Q: What is the target?

A: It is an HMA (heavy-metal-associated) domain-containing protein. The site is largely helical, with an adjoining loop and strand, and offers a hydrophobic patch beside several charged residues.

Q: Here is the target sequence: MSELTLKLDALTCPSCFIKIEKAVRKQKGVQGVEVRFNAGKVKIEFLPETVQAEALSQVVEHLGYQVLDKQIRKLGDA

And here is the starting antibody Fv: VH: QVQLQESGPGLVKPSQTLSLTCSFSGFSDPTEPYLAGWIRQPSGKGLEWLAYIISKGETLYNPSLKSRLTISKDTSKNQVSLKITSVTAADTAVYFCARIDADDNEYWGQGTLVTVSS VL: DIQMTQSTSSLSASVGDRVTITCRASQRINNFLAWYQQKPGKAVKLLIYYASNLQSGVPSRFSGSGSGTDYTLTISSLQQEDFATYFCQQYSTFNPTFGQGTKLEIK

Predicted complex (target, then binder):
């Protein structure tokens, strides 16, 4: 399992984050979504064998939000 | 049909805690993300937001009132509640609840008047 | 805090008129601006969000425009049911604030 952290352009609108959460949560392979309002970040736990980090970033960008940075972290190796 | 209904005490004495409840009806999926909140309007004055809660429980408070406010939700009852401690006459207002869904639909209740009086 | 100023507190117009209501923010708000309609005894109604997006179910005679700090609500042909108080709200920060309102009255 991996974690994708997306940094968004200066987004302080709380309702914008619930749109992002809904759209990302619908993607196959997403295990969890955490929205960080003050940091302007979205953290996504996903199965890399099911969905690619770039595809998740594109979901956010297709909603009209600019992704400034992406960080991928592997969670717990077996 | 989506509806929001505020419920409150009508009259509260100074220094007491004001408790408000917003009941949601007509929403079919309790797992849908939403933002719910409270806004107030003193007589003849503008609107002042008080608090938001996201459906996952994260909260946001008006910083000028934060020490006196608590927003909470009861998912099993489809309710969002607000408490305001240590009320004064300045807290007399019509109190509205509102809910925003992920599709930019925004719903408001009709408001409930709360008077703080000795 | 971001102050929202509606310079006109009351506006008189006739049915059929084009009406423009203005709102100014004390700093740039990146189009995170909403317009609301309030009638006595009725729920507050969202008309416009993100400066120019018409809310579902709102008549097309309503429109929003502007950018930066200056925003407007336009009613292209005023109807009898449009008597109300109109508020702008910025939601560009975690402390959203409202203008004081513009009351629209029929002549």
């Amino acid at each position: 399992m991996s974690e994708l952290t997306l940094k968004l352009d200066a987004l302080t609108c709380p309702s914008c984050f619930i749109k992002i959460e809904k759209a990302v949560r619908k993607q196959k392979g997403v295990q969890g979504v955490e929205v960080r309002f003050n940091a302007g970040k979205v953290k996504i736990e996903f199965l890399p064998e099911t969905v690619q980090a770039e595809a998740l970033s594109q979901v956010v960008e297709h909603l009209g939000y600019q992704v400034l940075d992406k960080q991928i972290r592997k969670l717990g190796d077996a | 049909q989506v509806q929001l209904q505020e419920s409150g005490p009508g009259l509260v004495k100074p220094s007491q805690t004001l408790s408000l409840t917003c009941s949601f009806s007509g929403f079919s999926d309790p797992t849908e993300p939403y933002l719910a909140g409270w806004i107030r309007q003193p007589s003849g004055k503008g609107l002042e937001w008080l608090a938001y809660i996201i459906s996952k429980g994260e909260t946001l408070y008006n910083p000028s009132l934060k020490s006196r406010l608590t927003i909470s939700k009861d998912t099993s009852k489809n309710q969002v509640s607000l408490k305001i401690t240590s009320v004064t006459a300045a807290d007399t207002a019509v109190y509205f609840c509102a809910r925003i869904d992920a599709d930019d639909n925004e719903y408001w209740g009709q408001g409930t008047l709360v008077t703080v009086s000795s | 805090d971001i102050q929202m100023t509606q310079s006109t507190s009351s506006l008189s117009a006739s049915v059929g008129d084009r009406v423009t209501i203005t709102c100014r923010a004390s700093q740039r708000i990146n189009n995170f601006l909403a317009w609301y309609q309030q009638k006595p005894g009725k729920a507050v109604k969202l008309l416009i969000y993100y400066a120019s997006n018409l809310q579902s179910g709102v008549p097309s005679r309503f429109s929003g425009s502007g950018s930066g700090t200056d925003y407007t609500l336009t009613i292209s042909s005023l109807q009898q049911e449009d008597f109300a108080t109109y508020f702008c709200q910025q939601y560009s920060t975690f402390n959203p604030t409202f203008g004081q309102g513009t009351k629209l009255e029929i002549k």

How should I read the results?

A: Every structure and outcome is a computed prediction, with no experimental check. Antibody residues carry VH or VL and are numbered sequentially along each chain; residues without a prefix are the target's. Each round tests a substitution against the parent sequence, the best design so far.

Q: VH Tyr34 only grazes Ile18. Give me a call on VH Tyr34Val: keep, cut, or indifferent?

A: Cut; predicted binding worsens. The variant has no reliably modelled binding position. So faint a contact hardly explains that, though the ring may support its own loop, CDR-H1.

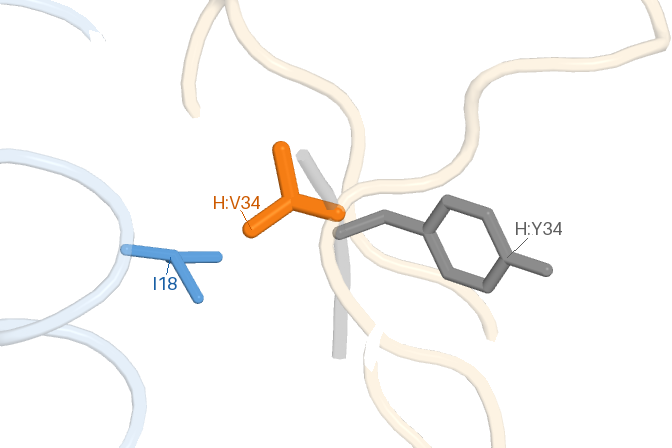
VH Tyr34Val is overlaid on the parent's pose near Ile18, with the old side chain gray, the new one orange and the target blue. Dashes in these pictures mark polar contacts in a single prediction; the text counts only contacts that most of the models share.

Q: VH Leu35 rests against Pro14. How would you characterise the binding outcome of VH Leu35Phe?

A: Binding is predicted to be impaired, and the complex becomes uncertain. A rigid ring may fit poorly where leucine sits.

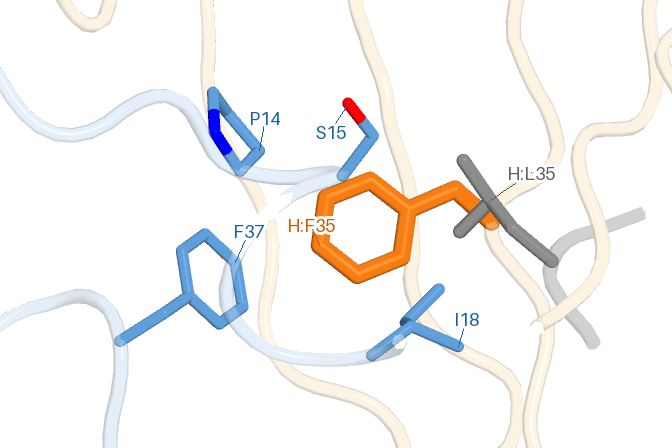
VH Leu35Phe is shown with Pro14, Ser15, Ile18 and Phe37.

Q: VH Ala102, in CDR-H3, lies against Lys19 and Lys22. Can VH Ala102Phe be regarded as beneficial for engagement?

A: No, it is predicted to be detrimental. No dependable arrangement emerges, perhaps because the ring needs more room than the lysines leave.

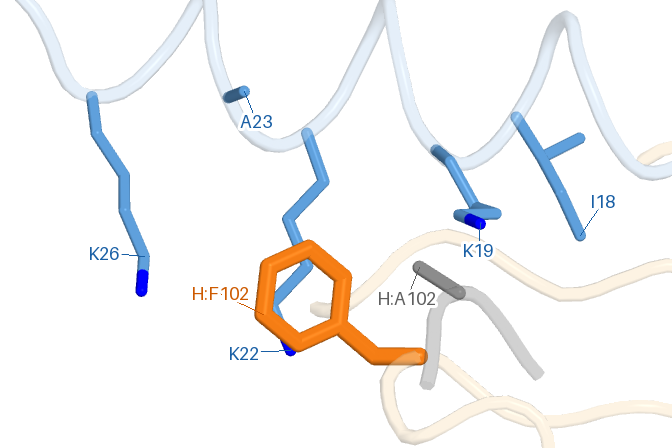
VH Ala102Phe is overlaid on the parent's pose near Ile18, Lys19 and Lys22.

Q: Beside those same lysines, is VH Ala102Asp predicted to be the better binder?

A: No, predicted worse, again without a trustworthy placement. Despite the complementary charge, aspartate may be too large or too costly to strip of water here.

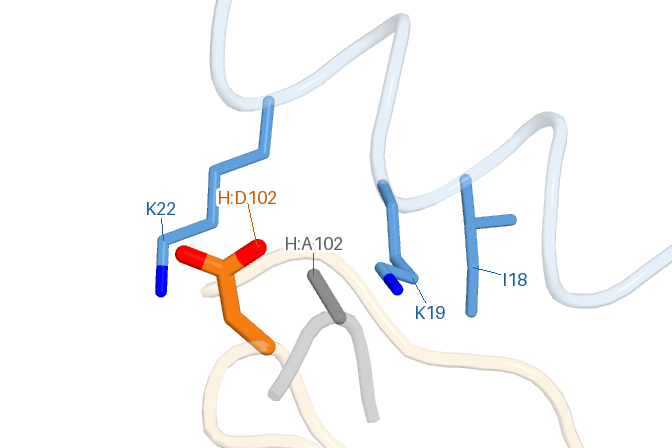
VH Ala102Asp is overlaid on the parent's pose near Ile18, Lys19 and Lys22.

Q: VH Pro33 touches Glu21 and Lys22. If VH Pro33Glu were made, would it lose grip?

A: Yes, its grip is expected to loosen, and where it would sit is unclear. Losing proline may relax CDR-H1, while Glu21 could repel the added acid.

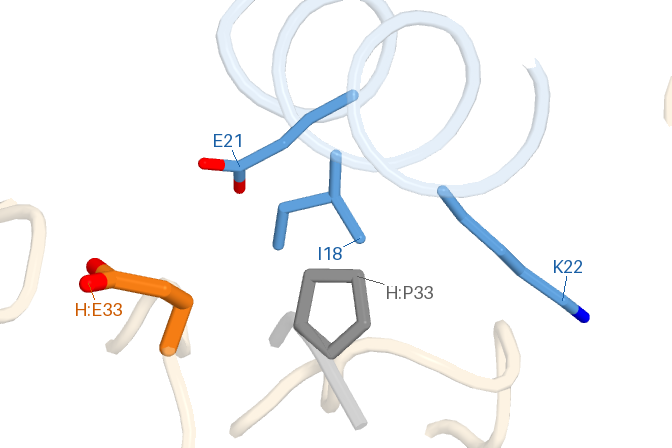
VH Pro33Glu is shown with Ile18, Glu21 and Lys22.

Q: VH Thr31, also in CDR-H1, brushes Arg25. Which direction does binding move with VH Thr31Asp?

A: Upward, in the prediction, so this becomes the parent sequence. The aspartate makes a backbone hydrogen bond with Arg25, and its negative charge probably suits that neighbour. Elsewhere, VH Leu35 gains contact with Ser15, VL Phe32 with Cys16 and VL Phe94 with Phe17, while Thr12 loses its hydrogen bond with VL Ser92 and its packing against VL Phe94.

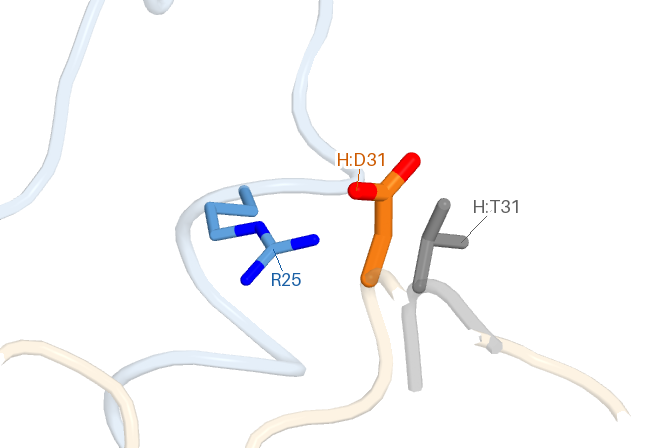
VH Thr31Asp is shown with Arg25.

Q: VH Leu35 now meets Pro14 and Ser15. What is the call on VH Leu35Phe in this background: keep, cut, or indifferent?

A: Cut; modelled binding worsens. The ring keeps Pro14 and reaches Ile18 and Phe37, but leaves Ser15. Extra hydrophobic contact apparently cannot replace leucine's fit.

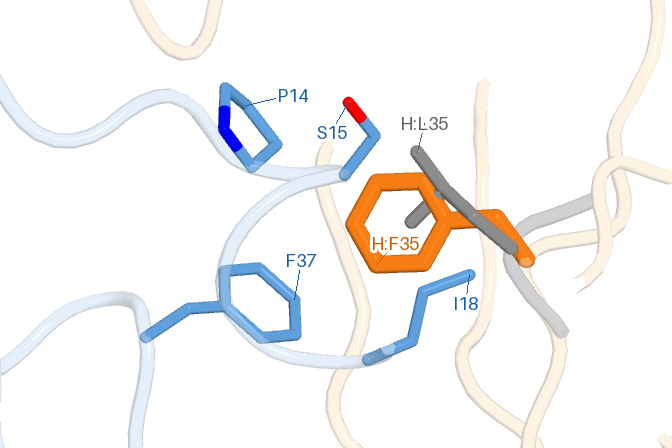
VH Leu35Phe is shown with Pro14, Ser15, Ile18 and Phe37.

Q: VH Lys56, in CDR-H2, sits near the similarly charged Arg25. Characterise the outcome of VH Lys56Arg.

A: Predicted binding is essentially unchanged, so the parent sequence stays. Arginine forms a salt bridge with Glu21, and VH Leu60 picks up Pro14. The positive charge remains near Arg25, which may limit any benefit.

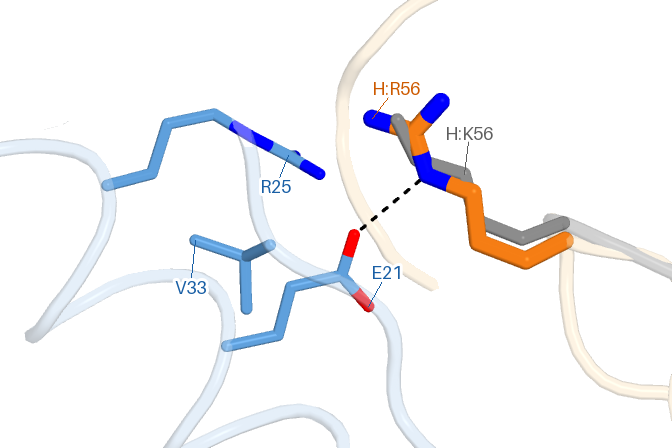
VH Lys56Arg is shown with Glu21, Arg25 and Val33.

Q: VH Glu58 lies against Arg36 and Phe37, hydrogen bonding to the backbone of Phe37 and Asn38 and to the Asn38 side chain. Is VH Glu58Leu beneficial?

A: No, it is predicted to be strongly detrimental. Leucine retains only the packing against Phe37, and VH Thr59 loses its backbone hydrogen bond with Asn38, although the VL contacts with Thr12 return. The likely cause is that a hydrocarbon side chain cannot sustain this polar network.

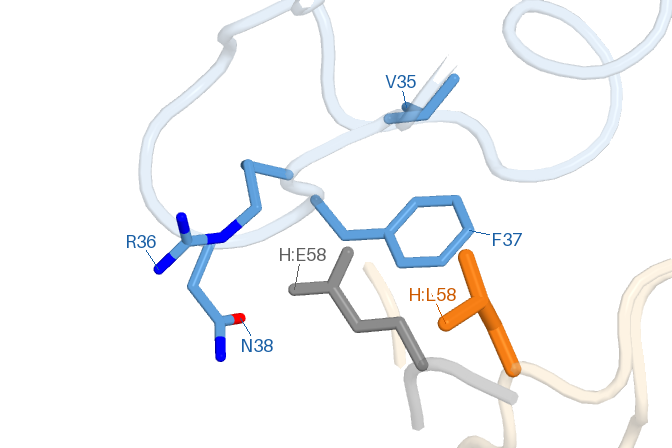
VH Glu58Leu is shown with Arg36, Phe37 and Asn38.

Q: Returning to VH Leu35, against Pro14 and Ser15, is VH Leu35Ile predicted to be the better binder?

A: No, predicted worse. Isoleucine keeps both partners and adds Ile18, which VH Ala102 also reaches, while VL Phe94 loses Phe17. These contacts do not clearly explain the decline; as with phenylalanine, shape may matter.

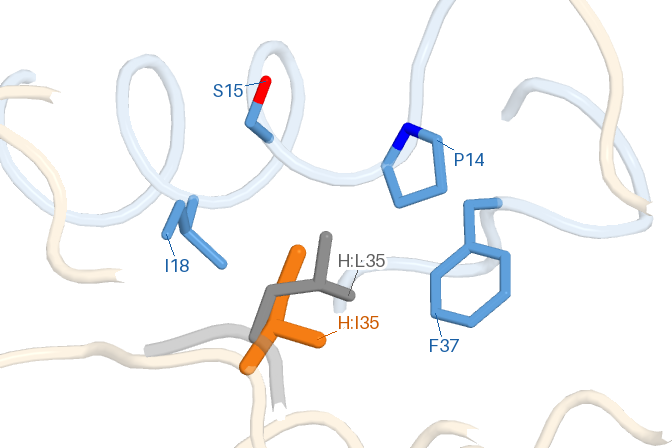
VH Leu35Ile is shown with Pro14, Ser15, Ile18 and Phe37.

Q: VH Ile54, in CDR-H2, leans on Val35 and Phe37. Would VH Ile54Phe lose grip?

A: No, its grip is expected to tighten, and the substitution joins the parent sequence. The ring meets Pro14, Ile18 and Phe37, plausibly filling the hydrophobic patch better. VH Leu60 gains Pro14, while VL Phe94 gives up Pro14 and Phe17.

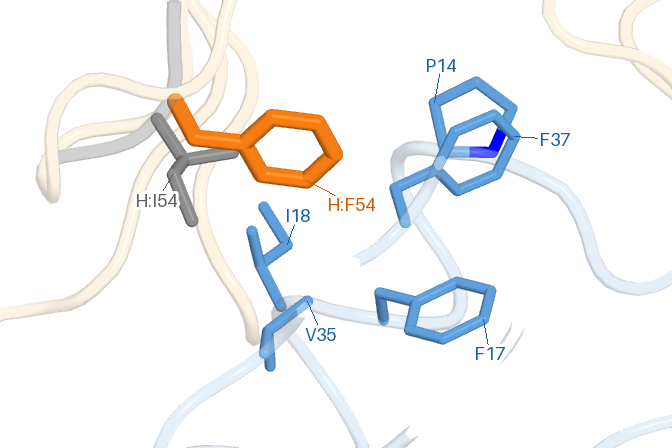
VH Ile54Phe is shown with Pro14, Ile18, Val35 and Phe37.

Q: VH Ile100, in CDR-H3, skims Ser15 and Ile18. Which direction does binding move with VH Ile100Pro?

A: Sharply downward, as computed. Proline just grazes Ser15. The Lys22 salt bridge passes from VH Asp103 to VH Asp101, and Arg25 loses both its hydrogen bond with VH Asp31 and its proximity to VH Lys56. Such scattered changes suggest that proline's constrained backbone reshapes the loop.

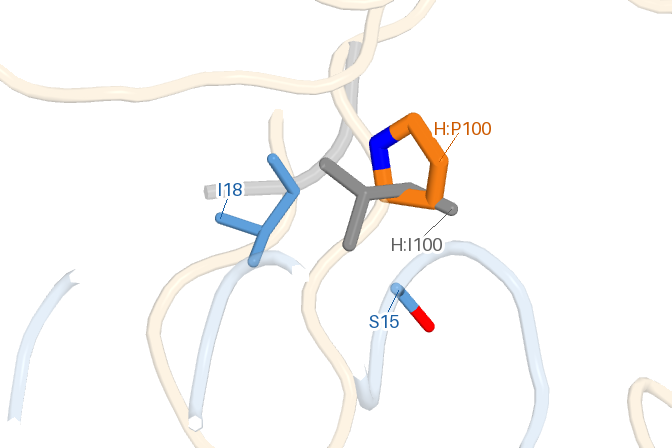
VH Ile100Pro is shown with Ser15 and Ile18.

Q: VH Ala102 now rests on Lys22. Your call on VH Ala102Ile: keep, cut, or indifferent?

A: Cut; predicted binding is far worse. Isoleucine touches Ile18 and Lys22, and packing grows elsewhere around Pro14 and Ser15. However, VH Asp103 loses its Lys22 salt bridge, VH Asp104 its packing against Lys19, and VH Asp31 its Arg25 hydrogen bond. Taken with phenylalanine and aspartate, this suggests the position needs to stay small.

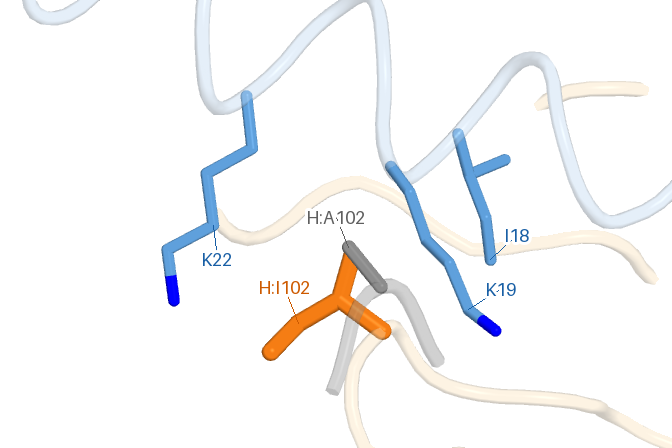
VH Ala102Ile is shown with Ile18, Lys19 and Lys22.

Q: VL Phe32, in CDR-L1, covers Cys13 and Cys16. Characterise the outcome of VL Phe32Ile.

A: Modelled binding is about the same, and the parent sequence keeps phenylalanine. Isoleucine makes only glancing contact with Leu11 and Cys13, so the ring's packing probably contributes little.

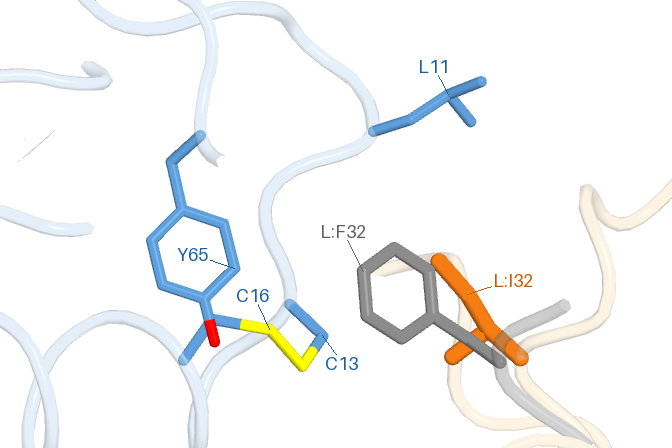
VL Phe32Ile is shown with Leu11, Cys13 and Cys16.

Q: VL Ser92, in CDR-L3, lightly touches the loop from Ala10 to Cys13. Can VL Ser92Leu be regarded as beneficial?

A: Yes, it is predicted to be beneficial and is carried forward. Leucine settles against Leu11, probably supplying hydrophobic contact that the small, polar serine cannot.

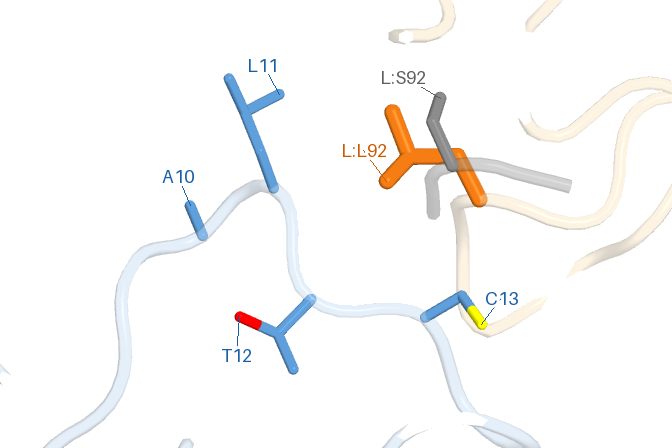
VL Ser92Leu is shown with Ala10, Leu11, Thr12 and Cys13.

Q: Which design comes out best overall?

A: The one combining VH Thr31Asp, VH Ile54Phe and VL Ser92Leu. It is predicted to bind far better than the start, with a confidently modelled interface.

Its sequence is: VH: QVQLQESGPGLVKPSQTLSLTCSFSGFSDPDEPYLAGWIRQPSGKGLEWLAYIFSKGETLYNPSLKSRLTISKDTSKNQVSLKITSVTAADTAVYFCARIDADDNEYWGQGTLVTVSS VL: DIQMTQSTSSLSASVGDRVTITCRASQRINNFLAWYQQKPGKAVKLLIYYASNLQSGVPSRFSGSGSGTDYTLTISSLQQEDFATYFCQQYLTFNPTFGQGTKLEIK

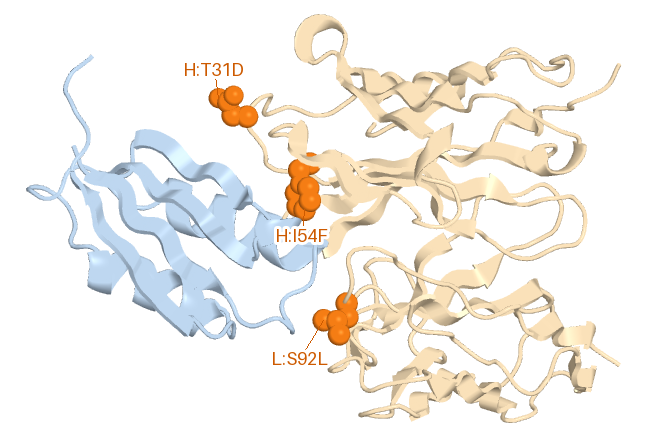
The final complex shows the target in pale blue and the antibody in pale orange, with substituted side chains as orange spheres.

Q: What does this target want from a binder?

A: The predictions favor well-fitted hydrophobic side chains around Pro14, Ile18 and Phe37, with an aromatic ring at VH 54 and leucine at VH 35, plus leucine at VL 92 against Leu11. They also favor acids facing the basic helix: VH Asp31 at Arg25, VH Glu32 and VH Asp103 at Lys22, and VH Asp104 at Lys19, though only the first of these positions is varied here. VH Glu58 supplies hydrogen bonds to Phe37 and Asn38, while VH 56 and VL 32 each tolerate the alternative tried.

The predictions argue against enlarging VH Ala102, making VH Glu58 hydrophobic, putting proline at VH 100, or replacing VH Pro33, VH Tyr34 or VH Leu35. Added packing appears to help only where it fits and leaves the key salt bridges and hydrogen bonds intact.